The starting design is a 74-residue minibinder with four helices, set against a protein from unclassified Elusimicrobiota that contains a tRNA(Ile)-lysidine/2-thiocytidine synthase N-terminal domain. The structures and binding effects described here may be plausible, but all are computed and none is measured.

Target sequence: MFLFVIKNHLQTFLLKRVSKAIGQYKLLTDGDKILLGVSGGKDSMTLLRLLMLKKNSLPVKFDLVAAHVDFGMNDGLSQRLEEHFREIGVQYHIERAALPGVPGEKKINCFWCAWNRRKTLFTLAKKYGCSKVALAHHLDDVVETYLMNLFFHGKVSAMPAKLKMFNGEFDLIRPMVLIEEKSIREYVKKMNIPHSTCVCPFFENSKRKYAEDLIKKLEKECPQVRINLFRSMKRIENDFLI

Starting binder: DEDDTPQEKILKANKELAKIIKAGEEDKAFKHFKDNLPLIAPQMGIGSGDDLKEELDDEVLKPFLKDFGELLVN

Computed backbone of the complex, before any changes:
């Protein structure tokens, strides 16, 4: 309730970008039940706030459940998130589980951790009959994946805003794909949005990091590089391609 | 089918894998999973399936199949 009385230009801009993504990619249908994956990082906490604000203003009616997966690796995060969920009045689920061991592996890695977080979220979505699972990927994630696939795998591929999952039981949606990360950083600072800055200490994908660093270098020469990369995926001149 | 969209290819690969798992054909399921990692891995948010195939051996990949298969058939 308190969150809905604070208004500013940045929040209005972000809400418009979320609304544009919802309409353009058909992310929501009236009566949807959305499971929102909340890691506690800035991106997921921003998406939670934006969807809570949109719940009261969109013509489409939907239910929202905030889900956090706790593998026992972050001190007190689950408790802080639970307190926050209660404060803002969102329906929530904290899933406390052990991270399964990988045969022949002595250490947990980012692939296995990410896989099991996603598996747990999808299991919850199926259990509760959710029609949508929302994740907090943003425009930078989309263009970084695009470059990674282009450079290292020779394919034009990124992240879809909407993906029909498994046998069509639910859709995975990314309502923030039209929002740049810099806007999220500014927003969490300006609004004092609680978030964890601690991320998984496991192996980082070096190809993804290379793409991120290259975009940062290119941005110095072309401030619009992220937007241009994003637009290029929809501006295909077929007669000028092999 | 060569005219299938990426979304259609994903759904077909998932349906075929589910059939193989339900038939109890474990070696076929694992081969199908590996051959279709580029379609499967993005569903689970772990980047390109090409990376998984290069970086992880069969022993490590089998638990990924088990988890994905449970999501498909349950």

The binder's helix 4 lays F64, F68 and L71 along a target surface formed by W112, W115, K119, F122 and F166. Helix 1 runs beside target K164 and F166, while the end of helix 2 and the following loop reach W115 and R118. Acidic helix 3 faces target H153, K155 and K207, with its L52 against target F111. Each variant mutates the binder and is compared with the incumbent, the best design so far.

G45F is predicted to impair binding. The loop glycine only grazes target R118, whereas the phenylalanine leans on target F111 and the pose shifts. Binder A41 and P42 find new contacts, but M44 leaves target K119 and F122, and I46 leaves W115. The ring seems to be accommodated at its neighbours' expense.

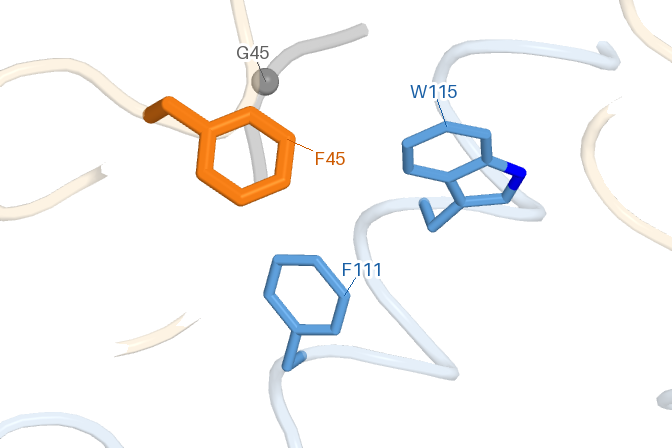
G45F near target F111 and W115, with the old binder laid onto the new pose, the old side chain in gray, the new in orange and target residues in blue. Only one of the repeated predictions is pictured each time, with dashes for its possible hydrogen bonds; the description keeps to bonds found in a majority of the models.

L71Q is predicted to impair binding severely. The leucine nestles among target K119, F122 and F166, and its backbone hydrogen-bonds to K126. With glutamine, no reliable pose emerges. A polar amide is probably a poor match for aromatic rings and the aliphatic stem of a lysine.

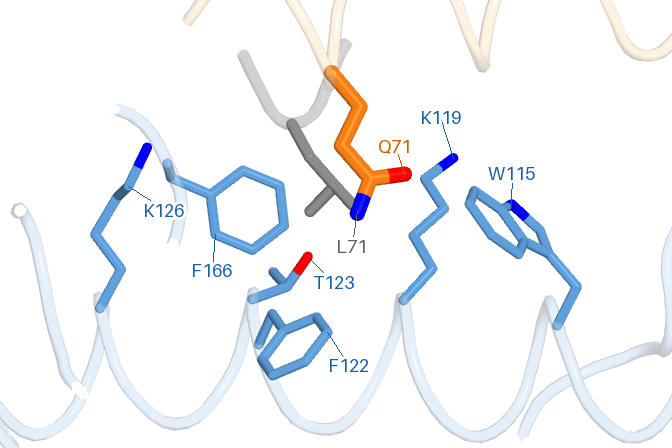
L71Q with target W115, K119, F122, T123, K126 and F166.

With D51K, predicted binding is essentially unchanged. The aspartate hydrogen-bonds to target H153 and forms a salt bridge with K207. The lysine gives these up to lie against target F111, and binder D50 loses its bridge to K155. Either the new contact compensates or these charge pairs contribute little.

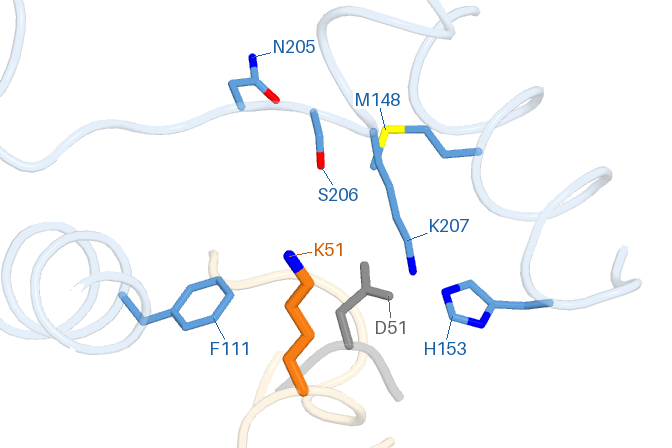
D51K with target F111, M148, H153, N205, S206 and K207.

A large loss of binding is predicted for F68L. The phenylalanine touches both W115 and F166 of the target, and the leucine variant cannot be placed with confidence. A smaller, nonaromatic side chain may be unable to span those rings.

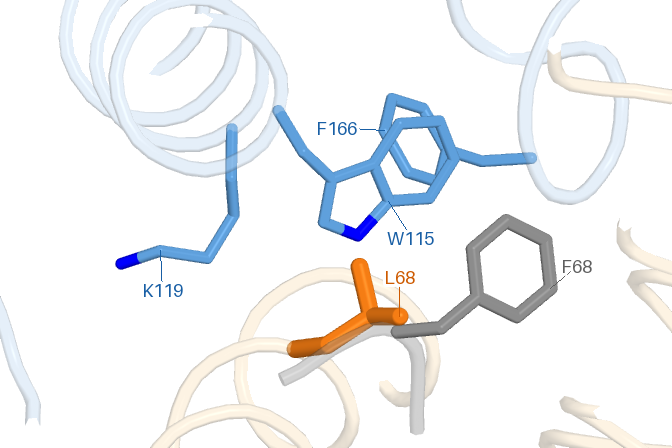
F68L with target W115, K119 and F166.

G45D is predicted to improve binding. Where glycine offered almost nothing, aspartate forms salt bridges with target R118 and R174, hydrogen-bonds to H137 and touches L135. Binder Q43 loses its backbone hydrogen bond to R118, among other small adjustments. A short acid suits this basic pocket, which likely explains why it fares differently from phenylalanine. This variant becomes the incumbent.

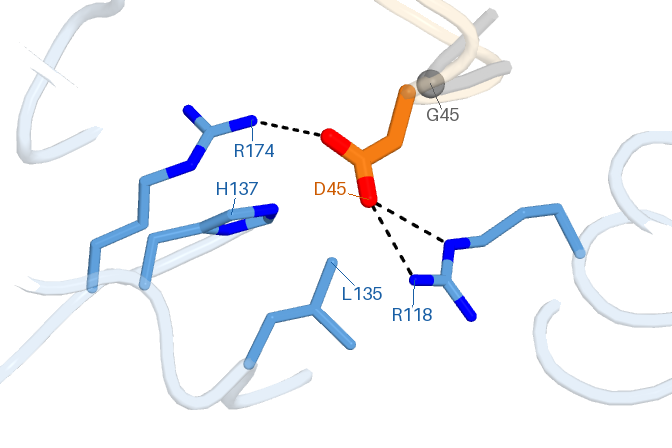
G45D with target R118, L135, H137 and R174.

E25K leaves predicted binding about where it was. Neither side chain makes lasting contact with the target from this loop, so an uneventful charge reversal makes sense. It is not carried forward.

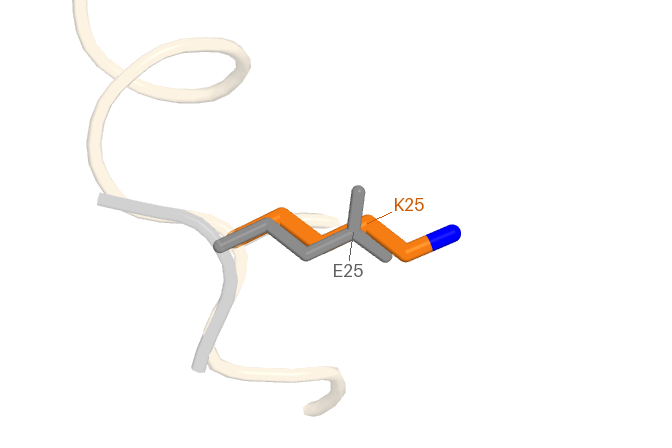
E25K, with no target residue near enough to draw.

L71M is predicted to impair binding sharply. Methionine still reaches target K119 and F166, but the F122 contact and the backbone hydrogen bond to K126 disappear. Elsewhere, binder E54 gains a salt bridge to target K207, while E70 loses its bridge to K119 and S48 its hydrogen bond to H153. Taken with L71Q, this suggests that leucine's branched shape matters as well as its hydrophobicity.

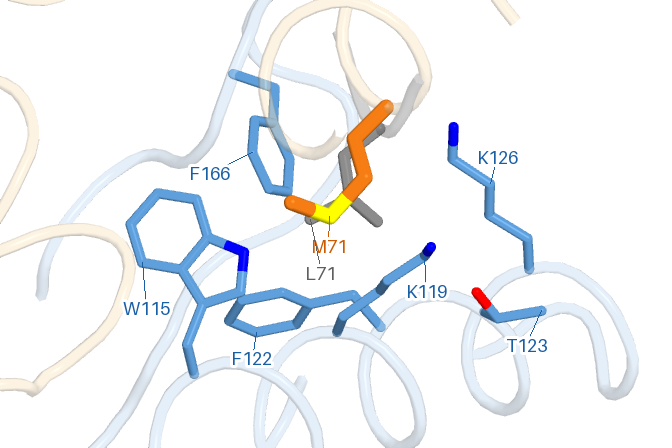
L71M with target W115, K119, F122, T123, K126 and F166.

Together, D45F, I46G and L72E are predicted to impair binding greatly. No dependable pose remains. The mutations remove the acid paired with target R118 and R174, strip away the side chain against A114 and W115, and put a charge where leucine touched F166. Each is a plausible liability, but their effects cannot be separated.

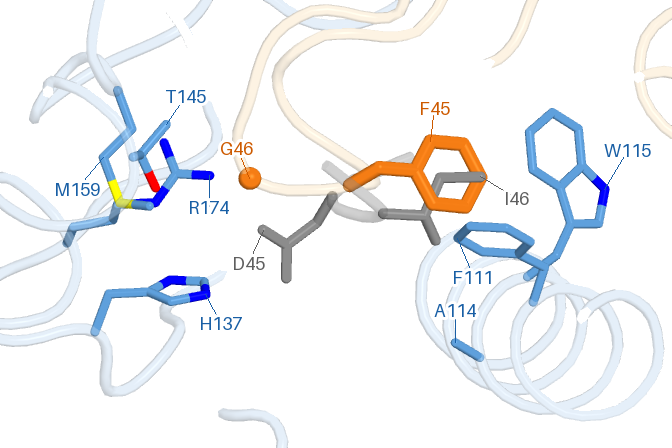
D45F and I46G laid onto the earlier design's pose, with target F111, A114, W115, H137, T145, M159 and R174.

F68L, now on the incumbent carrying D45, is predicted to impair binding. This time there is a pose, in which leucine keeps target F166 but loses W115. Binder L71 picks up W115, while F33 leaves it and M44 leaves R118. The penalty is milder than before, perhaps because D45 helps anchor the complex, but both backgrounds favor phenylalanine.

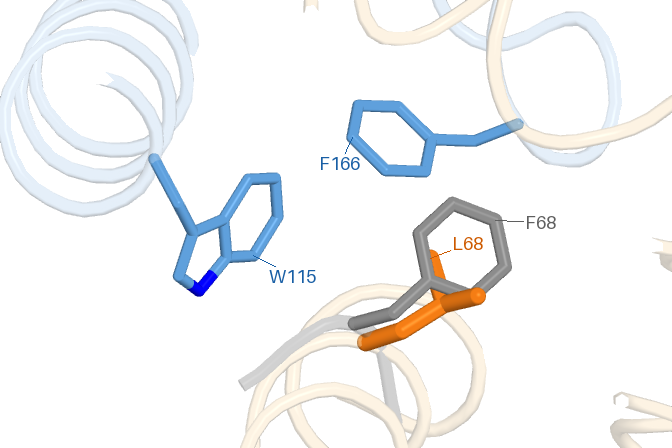
F68L with target W115 and F166.

Combining L11Q, N14A and L52E is predicted to impair binding heavily. In the incumbent, L11 rests against target K164 and N167, N14 hydrogen-bonds to the backbone of F166, and L52 covers F111. The variant has no convincing pose. Making nonpolar contacts polar while deleting a hydrogen-bonding group could explain this, though no single mutation can be blamed.

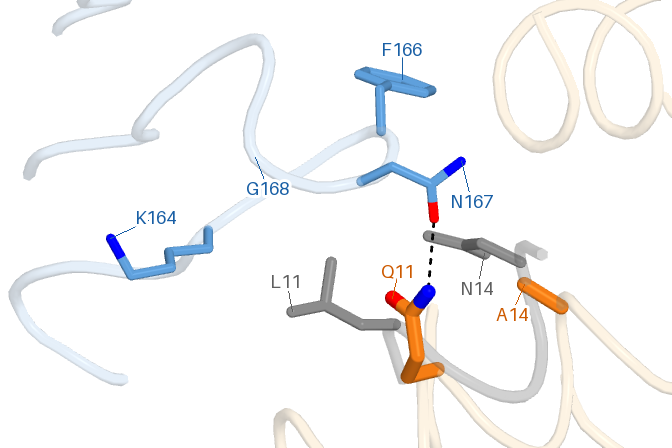
L11Q and N14A with target K164, F166, N167 and G168.

For L11N, L52V and F64W together, the prediction is much weaker binding. Valine retains target F111. Tryptophan keeps W112 and W115, trades F111 for P100 and K119, and hydrogen-bonds to N116. Meanwhile, N11 loses target K164 and only brushes N167, and binder Q7 and N14 lose hydrogen bonds to the backbone of K162 and F166. Helix 1 appears to loosen, and the larger ring's new contacts do not rescue the combination.

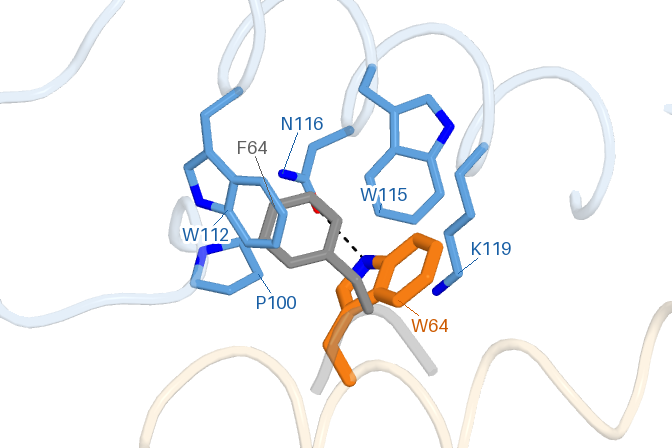
F64W with target P100, W112, W115, N116 and K119, the old binder laid onto the new pose.

I10M is predicted to improve binding. Isoleucine scarcely reaches target L163, while the longer, flexible methionine settles against it. Binder L71 also gains W115, although F33 loses that contact and M44 loses R118 and K119. Better hydrophobic contact along helix 1 is the likely benefit, and M10 joins D45 in the incumbent.

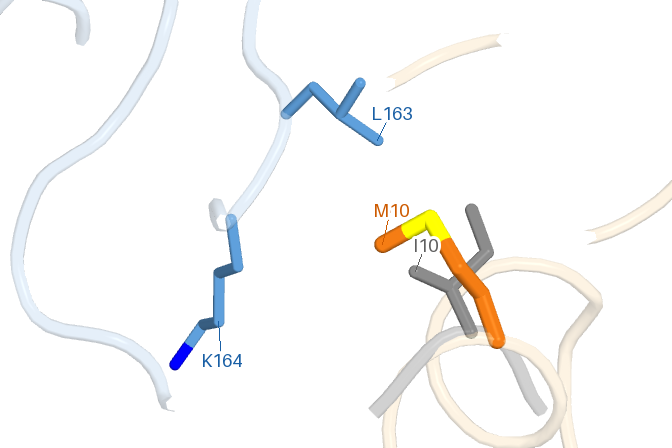
I10M with target L163 and K164.

F64S brings a steep drop in predicted binding. Phenylalanine sits among target F111, W112 and W115, and serine keeps only W115, which binder L71 now loses. Gains at binder M44, D45 and I46 do not compensate. A small polar side chain presumably leaves this aromatic cluster poorly filled.

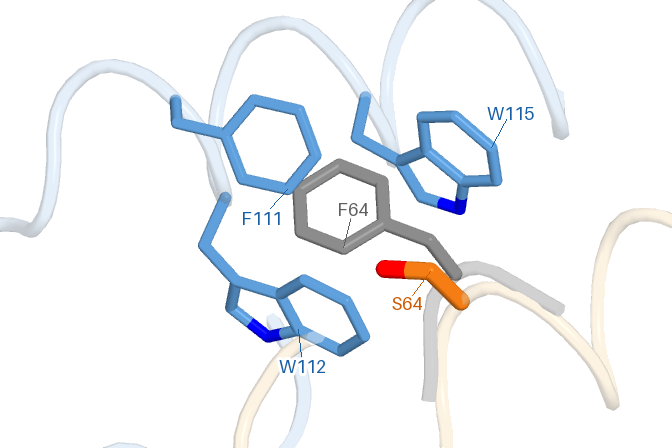
F64S with target F111, W112 and W115.

The set Q43L, L52F and V60A is predicted to impair binding substantially. L43 still touches target M165 but cannot make glutamine's hydrogen bond to the F166 backbone. F52 adds W115 to its F111 contact, and A60 skims I108 where valine had no stable partner. Binder L11, N14 and D45 lose close contact with target K164, F166 and R118, respectively. Either the missing hydrogen bond or the added bulk might unsettle the interface.

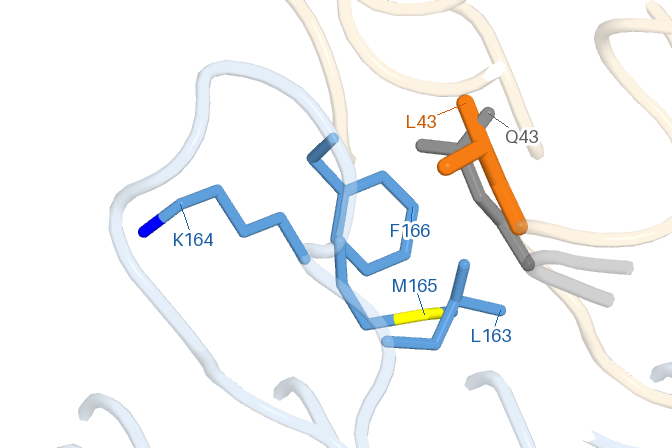
Q43L with target L163, K164, M165 and F166.

I46V, D51H and N74Q jointly are predicted to impair binding by a wide margin. Valine keeps target A114 and W115 and adds F111. Histidine loses the hydrogen bond to H153 and the salt bridge to K207, and position 74 stays marginal to K126. Binder M44 gains contacts, while L71 loses W115. Since D51K gave up the same polar bonds at little cost, the contacts do not readily explain so large a drop.

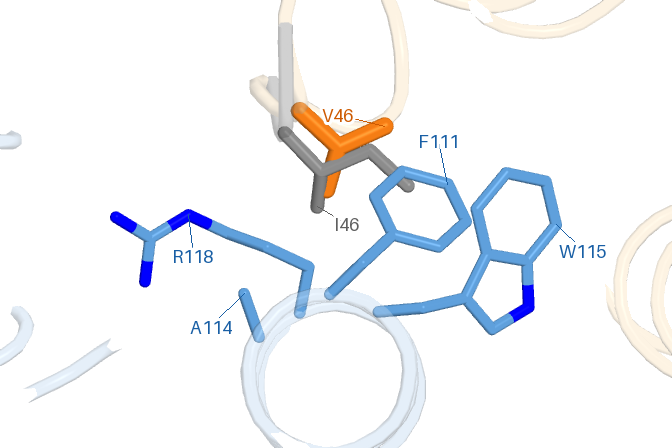
I46V with target F111, A114, W115 and R118.

H32F, D50E and P63A together are predicted to improve binding. Position 32 has no persistent target contact before or after. E50 preserves the contact with target H153 and the salt bridge to K155, A63 touches P103 as well as W112, and binder S48 regains its hydrogen bond to H153. Replacing proline may steady helix 4, and glutamate generally suits helices better than aspartate, but no mutation is isolated. All three are kept.

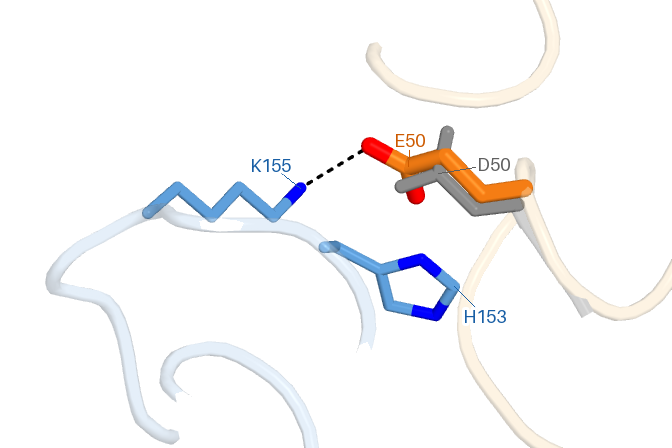
D50E with target H153 and K155.

The best design overall thus carries I10M, H32F, G45D, D50E and P63A. It has a confidently modelled interface and is predicted to bind far better than the starting design.

Final binder: DEDDTPQEKMLKANKELAKIIKAGEEDKAFKFFKDNLPLIAPQMDIGSGEDLKEELDDEVLKAFLKDFGELLVN

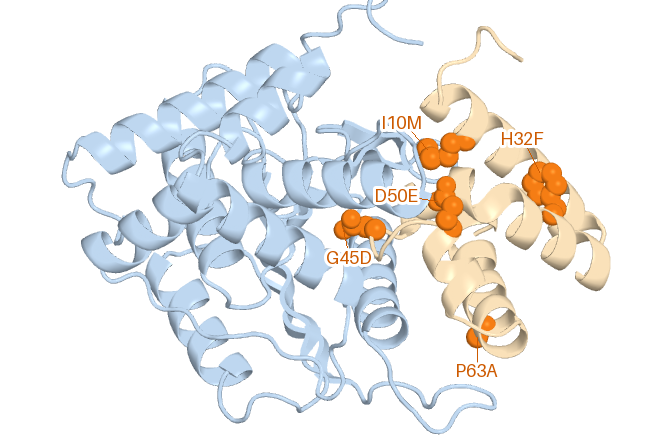
The whole final complex, with the target in pale blue, the binder in pale orange and the side chains that differ from the start as orange spheres.

For this target, the predictions favor a closely fitted hydrophobic core on helix 4: phenylalanine at binder position 64 against target F111, W112 and W115, phenylalanine at 68 against W115 and F166, and leucine at 71 beside K119 and F122. They also favor aspartate at 45 for target R118 and R174, and methionine at 10 for L163. On the weaker evidence of combined mutations, they support keeping binder L11, I46, L52 and L72 nonpolar and retaining the amides of N14 and Q43, which bond to the target backbone. Acids on helix 3 complement target K155 and K207, although position 51 tolerates lysine. The changes to avoid are a bulky ring at 45, smaller side chains at 64 or 68, and an unbranched or polar replacement at 71.